# Substitutions in a nanobody directed at an AAA family ATPase

The starting design is a 119-residue nanobody (VHH) modelled against an AAA family ATPase from Enterobacterales, of which the target sequence may be a single domain. All structures and changes in binding described here are computed, not measured.

Target sequence: YAGVGKTTQFRAVMTAVNMLPESERPRVVGLGPTHRAVGEMRSAGVDAQTLASFLHDTQLLQRSGETPNFSNTLFLLDESSMVGNTDMARAYALI

Starting nanobody: QVQLVESGGGLVQAGGSLRLSCAASGITVRDYVMGWYRQAPGKERELVAGITSGVGITYYADSVKGRFTISRDNAKNTVYLQMNSLKPEDTAVYYCAAESSRDPGYVYWGQGTQVTVSS

A model of the two together, with the target as the first chain:
């Protein structure tokens, strides 16, 4: 049936990640379109922030030609309201 | 009032290591984009490493990638720069900086700590 909660899916991902040996466990970062979506990710145990704040902070640091360190990081993107969005295209180009 | 206090600078031989600390007061480092900048004599101040607010994604200048590591201890309200495999070219005054997304373009600065790498 439609509407199985994204929170349940995020929780399942976190359970699977936490079953990995600590040496193989990625850092998990959630990116969502709204504070509500971020709040839902956080309730599932995901360290999350809005995509807009993530991109803004990234722009502050990239002004000097810096490159981000995404080693061993799993991004969970809530794309439900972001299809065709310029911010989503920028996120995919960045990560 | 915001205060950023750097420490850990000094004289070190090439190939050595130093760890810089930036103790912050008047702000919560998790809520700010934190950065380490450096300025050598006759040169412009440049960003060396940064860490974003919130989840804390790290950024590095190409010249220090693989050698320097920025980190954040939210409980101590402190940001660190671990500097390994130091080169004479790393000689500079190193500054801690804090920038809020709420007030773009305004940067809080520390007073700096000297790092000198002898060959």
């Amino acid at each position: 049936y439609a509407g199985v909660g994204k929170t349940t899916q995020f929780r399942a991902v976190m359970t699977a990640v936490n079953m990995l040996p600590e040496s193989e466990r990625p850092r998990v970062v959630g990116l969502g379109p709204t504070h509500r979506a971020v709040g839902e990710m956080r309730s599932a145990g995901v360290d999350a922030q809005t995509l807009a704040s993530f991109l803004h902070d990234t722009q502050l640091l990239q002004r000097s030609g810096e490159t981000p360190n995404f080693s061993n990081t799993l991004f969970l993107l809530d794309e439900s309201s972001m299809v065709g969005n310029t911010d989503m295209a920028r996120a995919y180009a960045l990560i | 009032q915001v205060q950023l206090v750097e420490s850990g600078g000094g004289l070190v031989q090439a190939g050595g290591s130093l760890r810089l600390s930036c103790a912050a007061s008047g702000i919560t480092v998790r809520d700010y984009v934190m950065g380490w900048y450096r300025q050598a004599p006759g040169k412009e101040r440049e960003l060396v490493a940064g860490i974003t607010s919130g989840v804390g994604i790290t950024y590095y200048a190409d010249s220090v990638k693989g050698r320097f590591t920025i980190s954040r201890d939210n409980a101590k309200n402190t940001v660190y720069l671990q500097m390994n495999s130091l080169k004479p070219e790393d000689t500079a005054v190193y500054y801690c900086a804090a920038e809020s997304s709420r007030d773009p373009g305004y940067v809080y600065w520390g007073q700096g700590t000297q790092v000198t790498v002898s060959s």

Numbering is sequential along each chain and follows no antibody scheme. CDR2 makes most of the contacts: binder V55 and G56 lie against the target strands carrying R27 and Q49, S53 hydrogen-bonds to target D57, and I57 touches target F54 and F70. Binder V33, E99 and S101 meet the target helix that includes H56, L60 and R63. Each candidate is compared with the parent sequence, the best design up to that point.

## R30->S

Binder R30, in CDR1, forms a salt bridge with target D47. For the complex, R30->S is predicted to be an affinity-neutral change, and the parent is kept. Serine makes no persistent target contact, suggesting that the salt bridge contributes little.

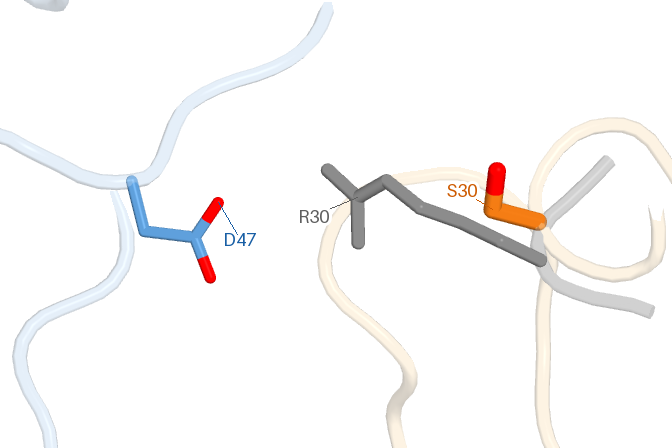
R30->S near target D47, with the old side chain in gray, the new one in orange and target residues in blue. The close-ups each come from a single predicted structure, whose polar contacts are dashed; the text goes by what most predictions agree on, which may be fewer bonds.

## G54->E

Binder G54, in CDR2, only grazes target Q49. G54->E appears beneficial to predicted binding and enters the parent sequence. Glutamate packs against Q49 and forms a salt bridge with target R42; either contact could account for the gain.

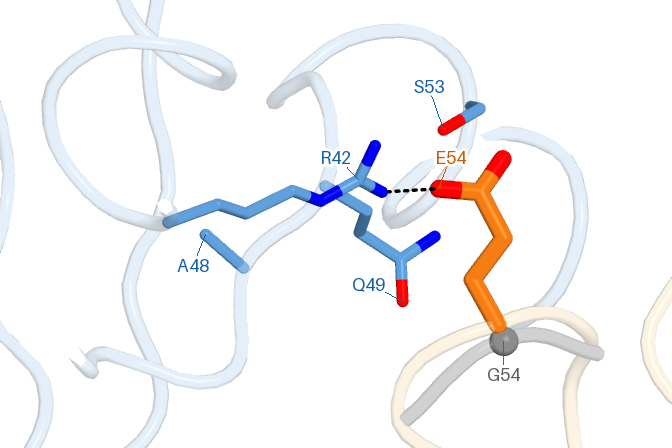
G54->E with target R42, A48, Q49 and S53.

## G50->L

Binder G50, at the start of CDR2, makes marginal contact with target L61. G50->L pushes predicted binding downward and is dropped. The candidate has no reliable pose, so crowding by the branched side chain is only a possible explanation.

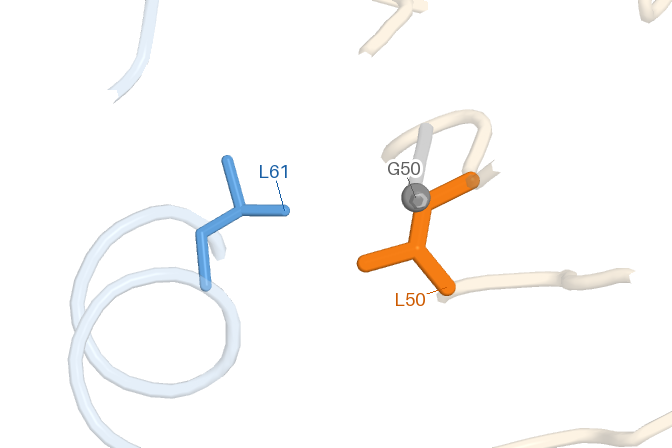
G50->L beside target L61.

## S53->Y

Binder S53, in CDR2, hydrogen-bonds to target D57 through both backbone and side chain. The S53->Y variant is computed to be strongly affinity-reducing and is discarded. No dependable pose emerges. A bulky ring probably cannot reproduce the short-range bonding of the serine hydroxyl to the carboxylate.

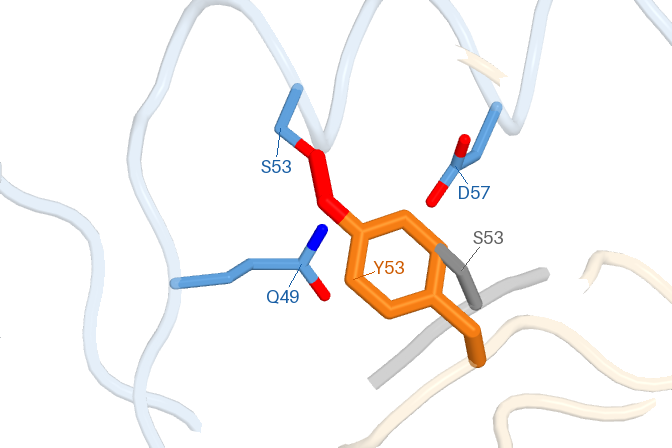
S53->Y with target Q49, S53 and D57.

## V55->N

Binder V55, in CDR2, packs against target V29, D47, A48 and Q49, with backbone hydrogen bonds to R27 and Q49. V55->N appears highly detrimental to predicted binding, so valine stays. The model cannot place this candidate with confidence. Asparagine is similar in size but polar, and may suit the nonpolar contact with V29 and A48 poorly.

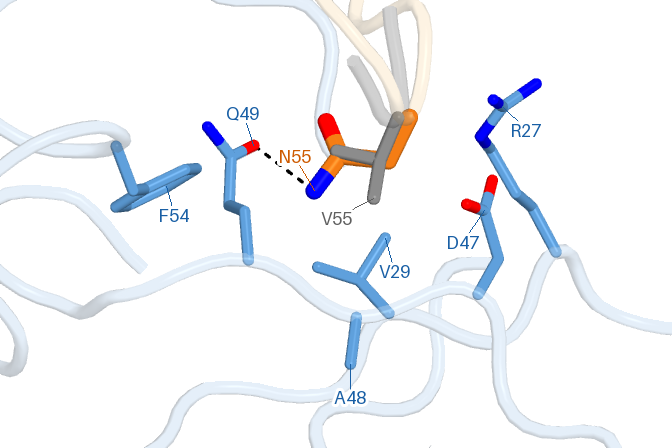
V55->N with target R27, V29, D47, A48, Q49 and F54.

## V55->Y

The same valine, seated against the target strands, is next replaced by an aromatic residue. V55->Y drives predicted binding sharply downward and is rejected. Its pose is uncertain; the ring may be too large for a site where the backbone approaches closely.

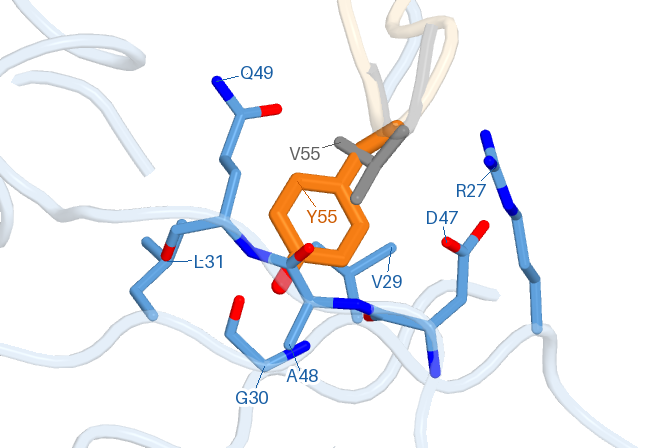
V55->Y laid onto the parent's pose, with target R27, V29, G30, L31, D47, A48 and Q49.

## R30->I

In the current parent, binder R30 lies near the like-charged target R42. R30->I is modelled as affinity-neutral and is not adopted. Isoleucine finds no lasting contact, and removing the possible repulsion seems to matter little.

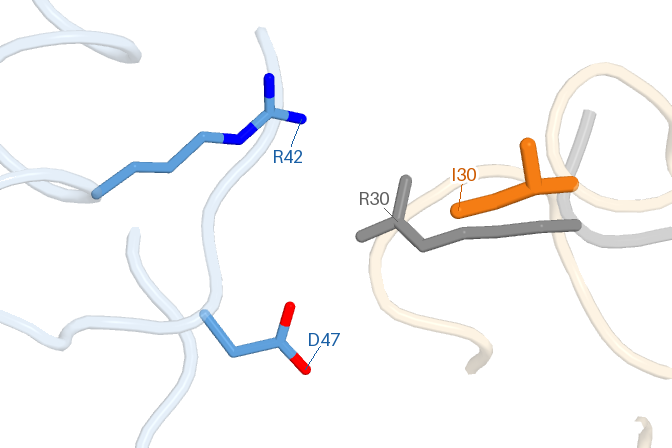
R30->I with target R42 and D47.

## E54->N

Binder E54 pairs with target R42 and packs against Q49. E54->N appears inconsequential for predicted binding, and glutamate remains. Asparagine keeps the packing without the salt bridge, which suggests that the charge is dispensable.

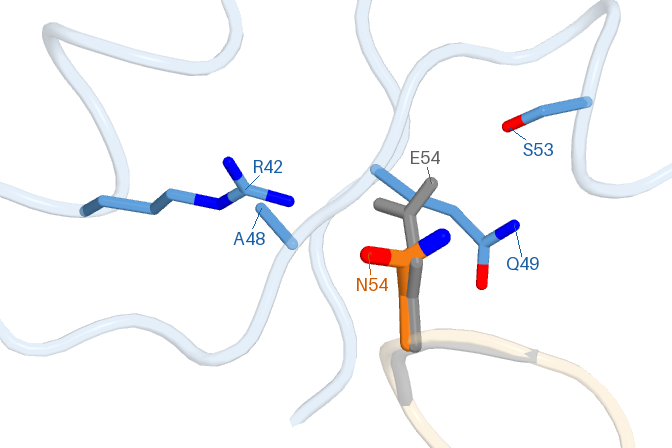
E54->N with target R42, A48, Q49 and S53.

## V55->K

Lysine replaces binder V55, whose side chain rests on target V29 and A48. V55->K pushes predicted binding far downward and is set aside. No trustworthy pose results. A long, charged side chain plausibly fits this partly nonpolar site badly, and target R27 could repel it.

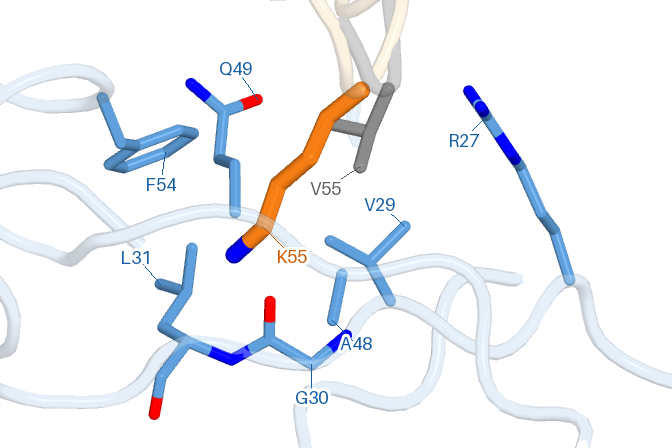
V55->K laid onto the parent's pose, with target R27, V29, G30, L31, A48, Q49 and F54.

## I51->L

Binder I51, in CDR2, has only slight contact with target L61. The I51->L variant is expected to be affinity-neutral, leaving the parent unchanged. Leucine touches L61 just as lightly, consistent with a minor role at the interface.

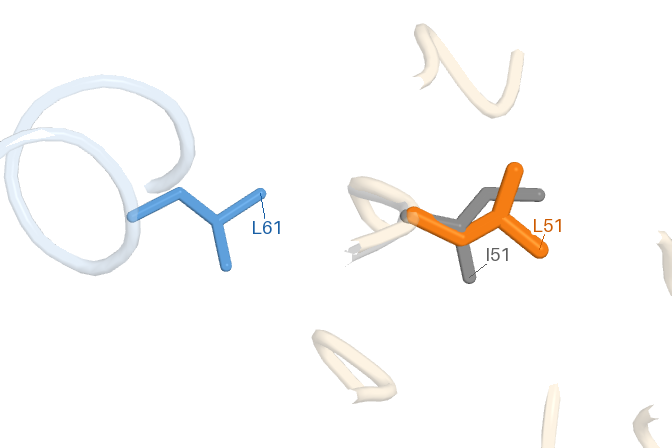
I51->L near target L61.

## E54->Q

This substitution removes the charge from binder E54, which contacts target R42 and Q49, while preserving its length. E54->Q appears immaterial to predicted binding and is not carried forward. Glutamine hydrogen-bonds to R42 and packs against Q49. Since glutamate, asparagine and glutamine fare alike, their shared Q49 packing is the likelier advantage over glycine.

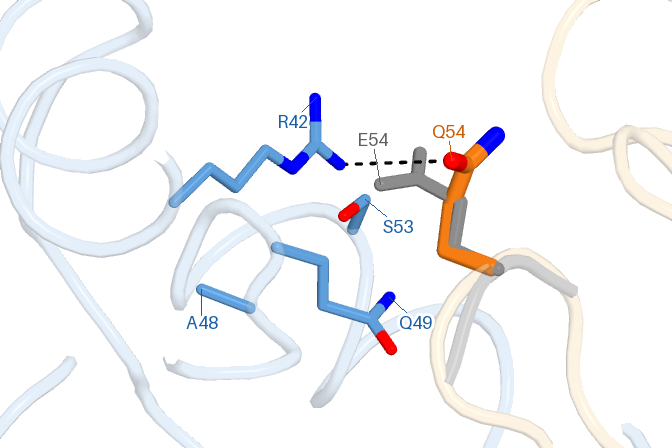
E54->Q with target R42, A48, Q49 and S53.

## V55->H

Histidine takes the place of binder V55 against target V29 and D47 to Q49. V55->H moves predicted binding downward and is dropped. The pose is again unreliable. The loss is smaller than with asparagine, tyrosine or lysine, but all four results fit a preference for a compact, nonpolar side chain.

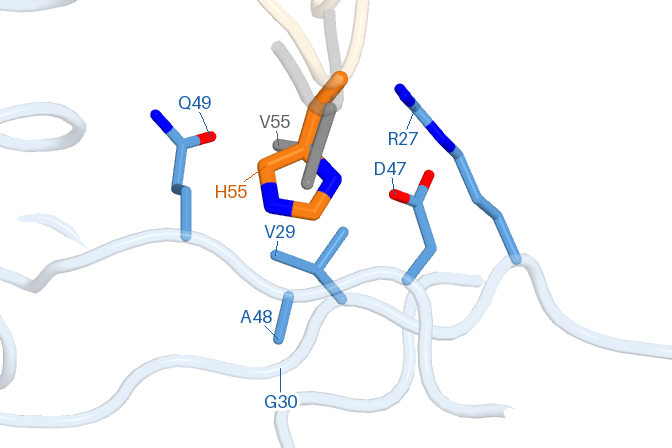
V55->H with target R27, V29, G30, D47, A48 and Q49.

## G56->N

Binder G56, in CDR2, makes a backbone hydrogen bond to target R27. G56->N is computed to be affinity-reducing, and glycine is retained. The candidate lacks a well-defined pose. The loop may need glycine's conformational freedom to present its backbone to R27.

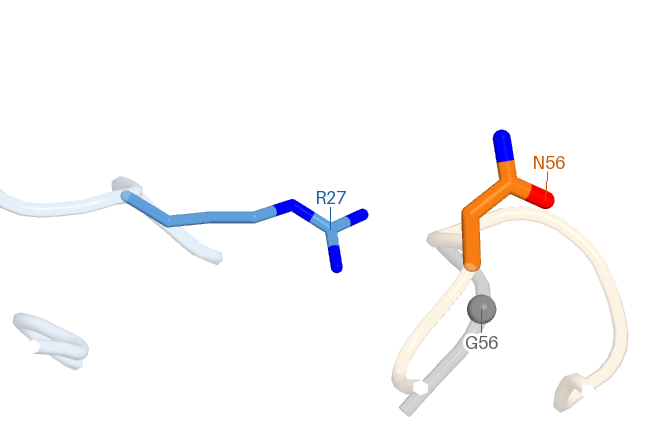
G56->N beside target R27.

## G50->E

Glutamate replaces binder G50, which scarcely reaches target L61. G50->E appears detrimental to predicted binding and is rejected. It packs against L61 but brings a negative charge close to target E66. Three contacts disappear: binder V33 with L61, binder Y59 with target T58, and the backbone hydrogen bond from binder T58 to target N69. Repulsion and displaced neighbours may outweigh the added packing.

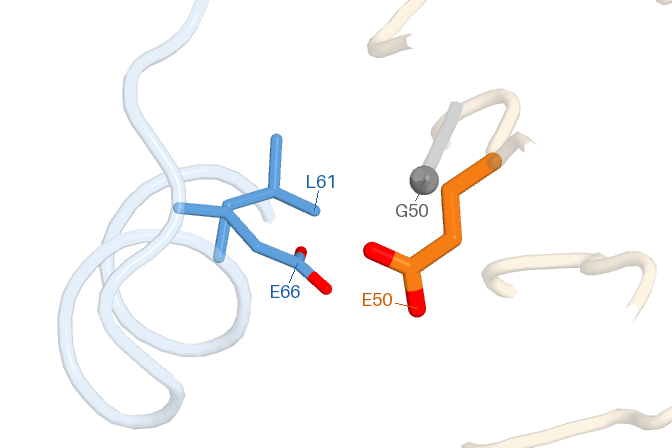
G50->E with target L61 and E66.

## E99->I

Binder E99, in CDR3, packs against target L60 and forms a salt bridge with R63. E99->I shifts predicted binding downward, so the parent stands. Isoleucine keeps only the L60 contact, while binder L47 loses its packing with target E66 and binder S101 with target H56. It seems to give up a polar interaction without adding packing in return.

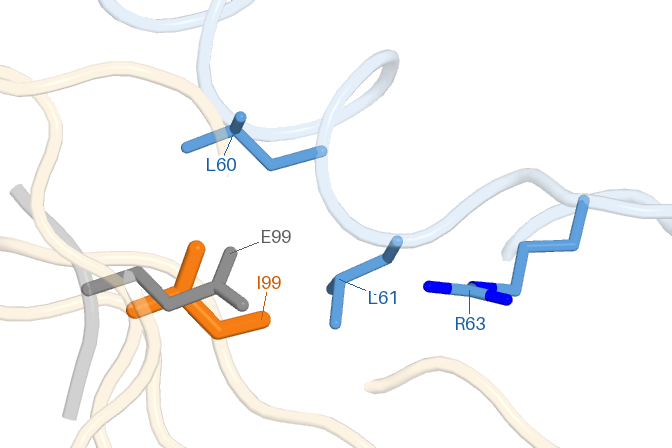
E99->I with target L60, L61 and R63.

## G50->P

Proline is introduced at binder G50, at the fringe of contact with target L61. G50->P is predicted to be strongly affinity-enhancing and joins G54->E in the parent sequence. Proline packs against L61, binder I57 gains contacts with target V29 and F75, and binder E54 hydrogen-bonds to target S53. The E54 salt bridge to R42 is lost, as are binder V33's contact with L60 and binder T58's backbone bond to N69. Compact and rigid, proline may reach L61 without leucine's bulk or glutamate's charge while reseating CDR2.

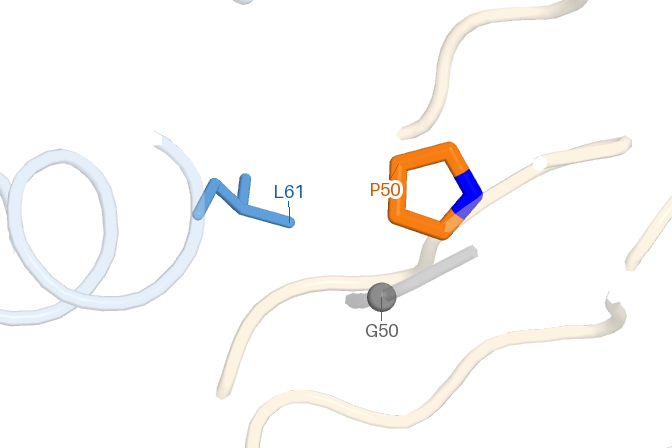
G50->P beside target L61.

## S101->Q

Binder S101, in CDR3, packs against target H56. S101->Q appears severely detrimental to predicted binding and is discarded. Glutamine still packs against H56, so the contacts do not explain the loss; space beside the helix may be limited.

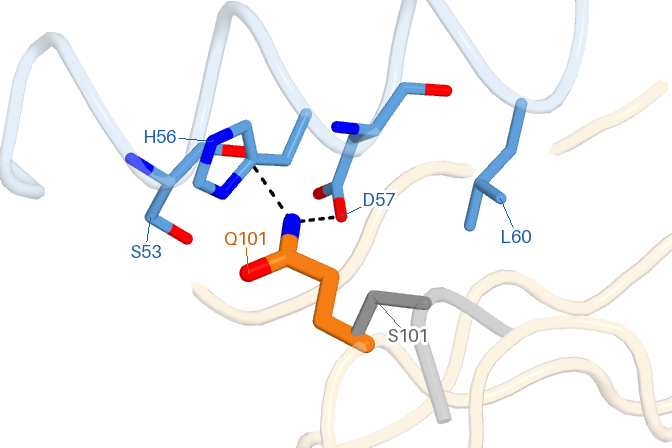
S101->Q with target S53, H56, D57 and L60.

## E99->Y

In the proline-containing parent, binder E99 packs against target L60 and hydrogen-bonds to S64, with no salt bridge to R63. E99->Y pushes predicted binding upward and is adopted. Tyrosine packs against L60, L61 and S64. Framework residue Y37 gains packing and a hydrogen bond with target E66, and binder S101 trades its packing on H56 for a hydrogen bond. The ring probably covers more of the helix than isoleucine does, although the two were tested in different parents.

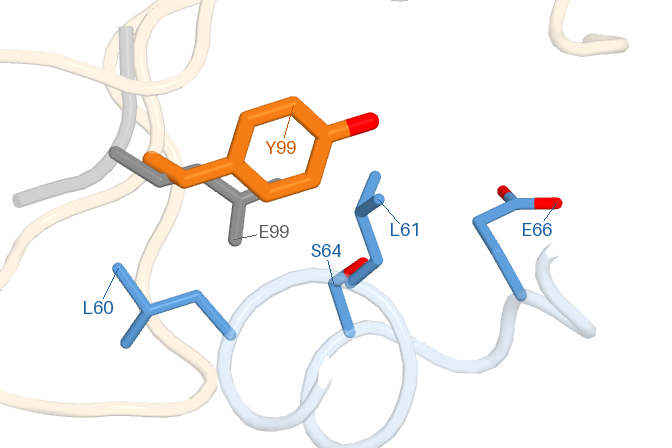
E99->Y with target L60, L61, S64 and E66.

## Final design and target preferences

The best design combines G50->P, G54->E and E99->Y. It is predicted to bind far better than the starting nanobody, and its interface is modelled with confidence.

Final nanobody: QVQLVESGGGLVQAGGSLRLSCAASGITVRDYVMGWYRQAPGKERELVAPITSEVGITYYADSVKGRFTISRDNAKNTVYLQMNSLKPEDTAVYYCAAYSSRDPGYVYWGQGTQVTVSS

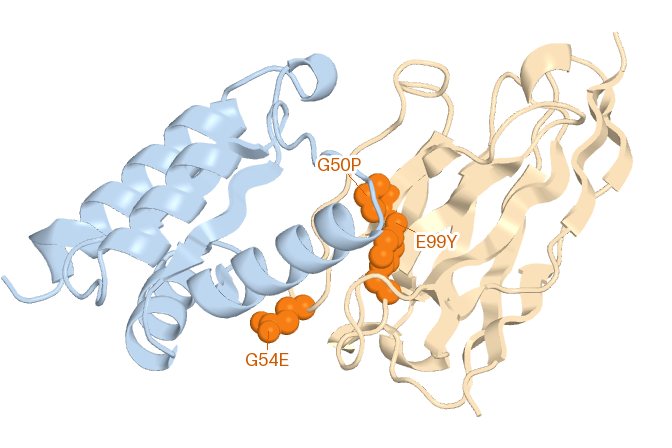
The final complex, with the target in pale blue, the binder in pale orange and side chains that differ from the start as orange spheres.

The predictions favor a close-fitting CDR2. Binder position 53 prefers serine for bonding to target D57, position 55 a compact, nonpolar valine against V29 and A48, and position 56 glycine beside R27. Position 54 benefits from a side chain that reaches Q49, with charge apparently optional. Binder I57, never varied, supplies nonpolar packing against target V29, F54, F70 and F75.

Along the target helix, the predictions favor covering L60 and L61 with proline at binder position 50 and tyrosine at 99, while keeping a small serine at 101 beside H56. Binder position 30 and the exchange of isoleucine for leucine at 51 make little difference. They disfavor larger residues at 53, 56 and 101, polar or bulky ones at 55, isoleucine at 99, and leucine or glutamate at 50, where a negative charge approaches target E66.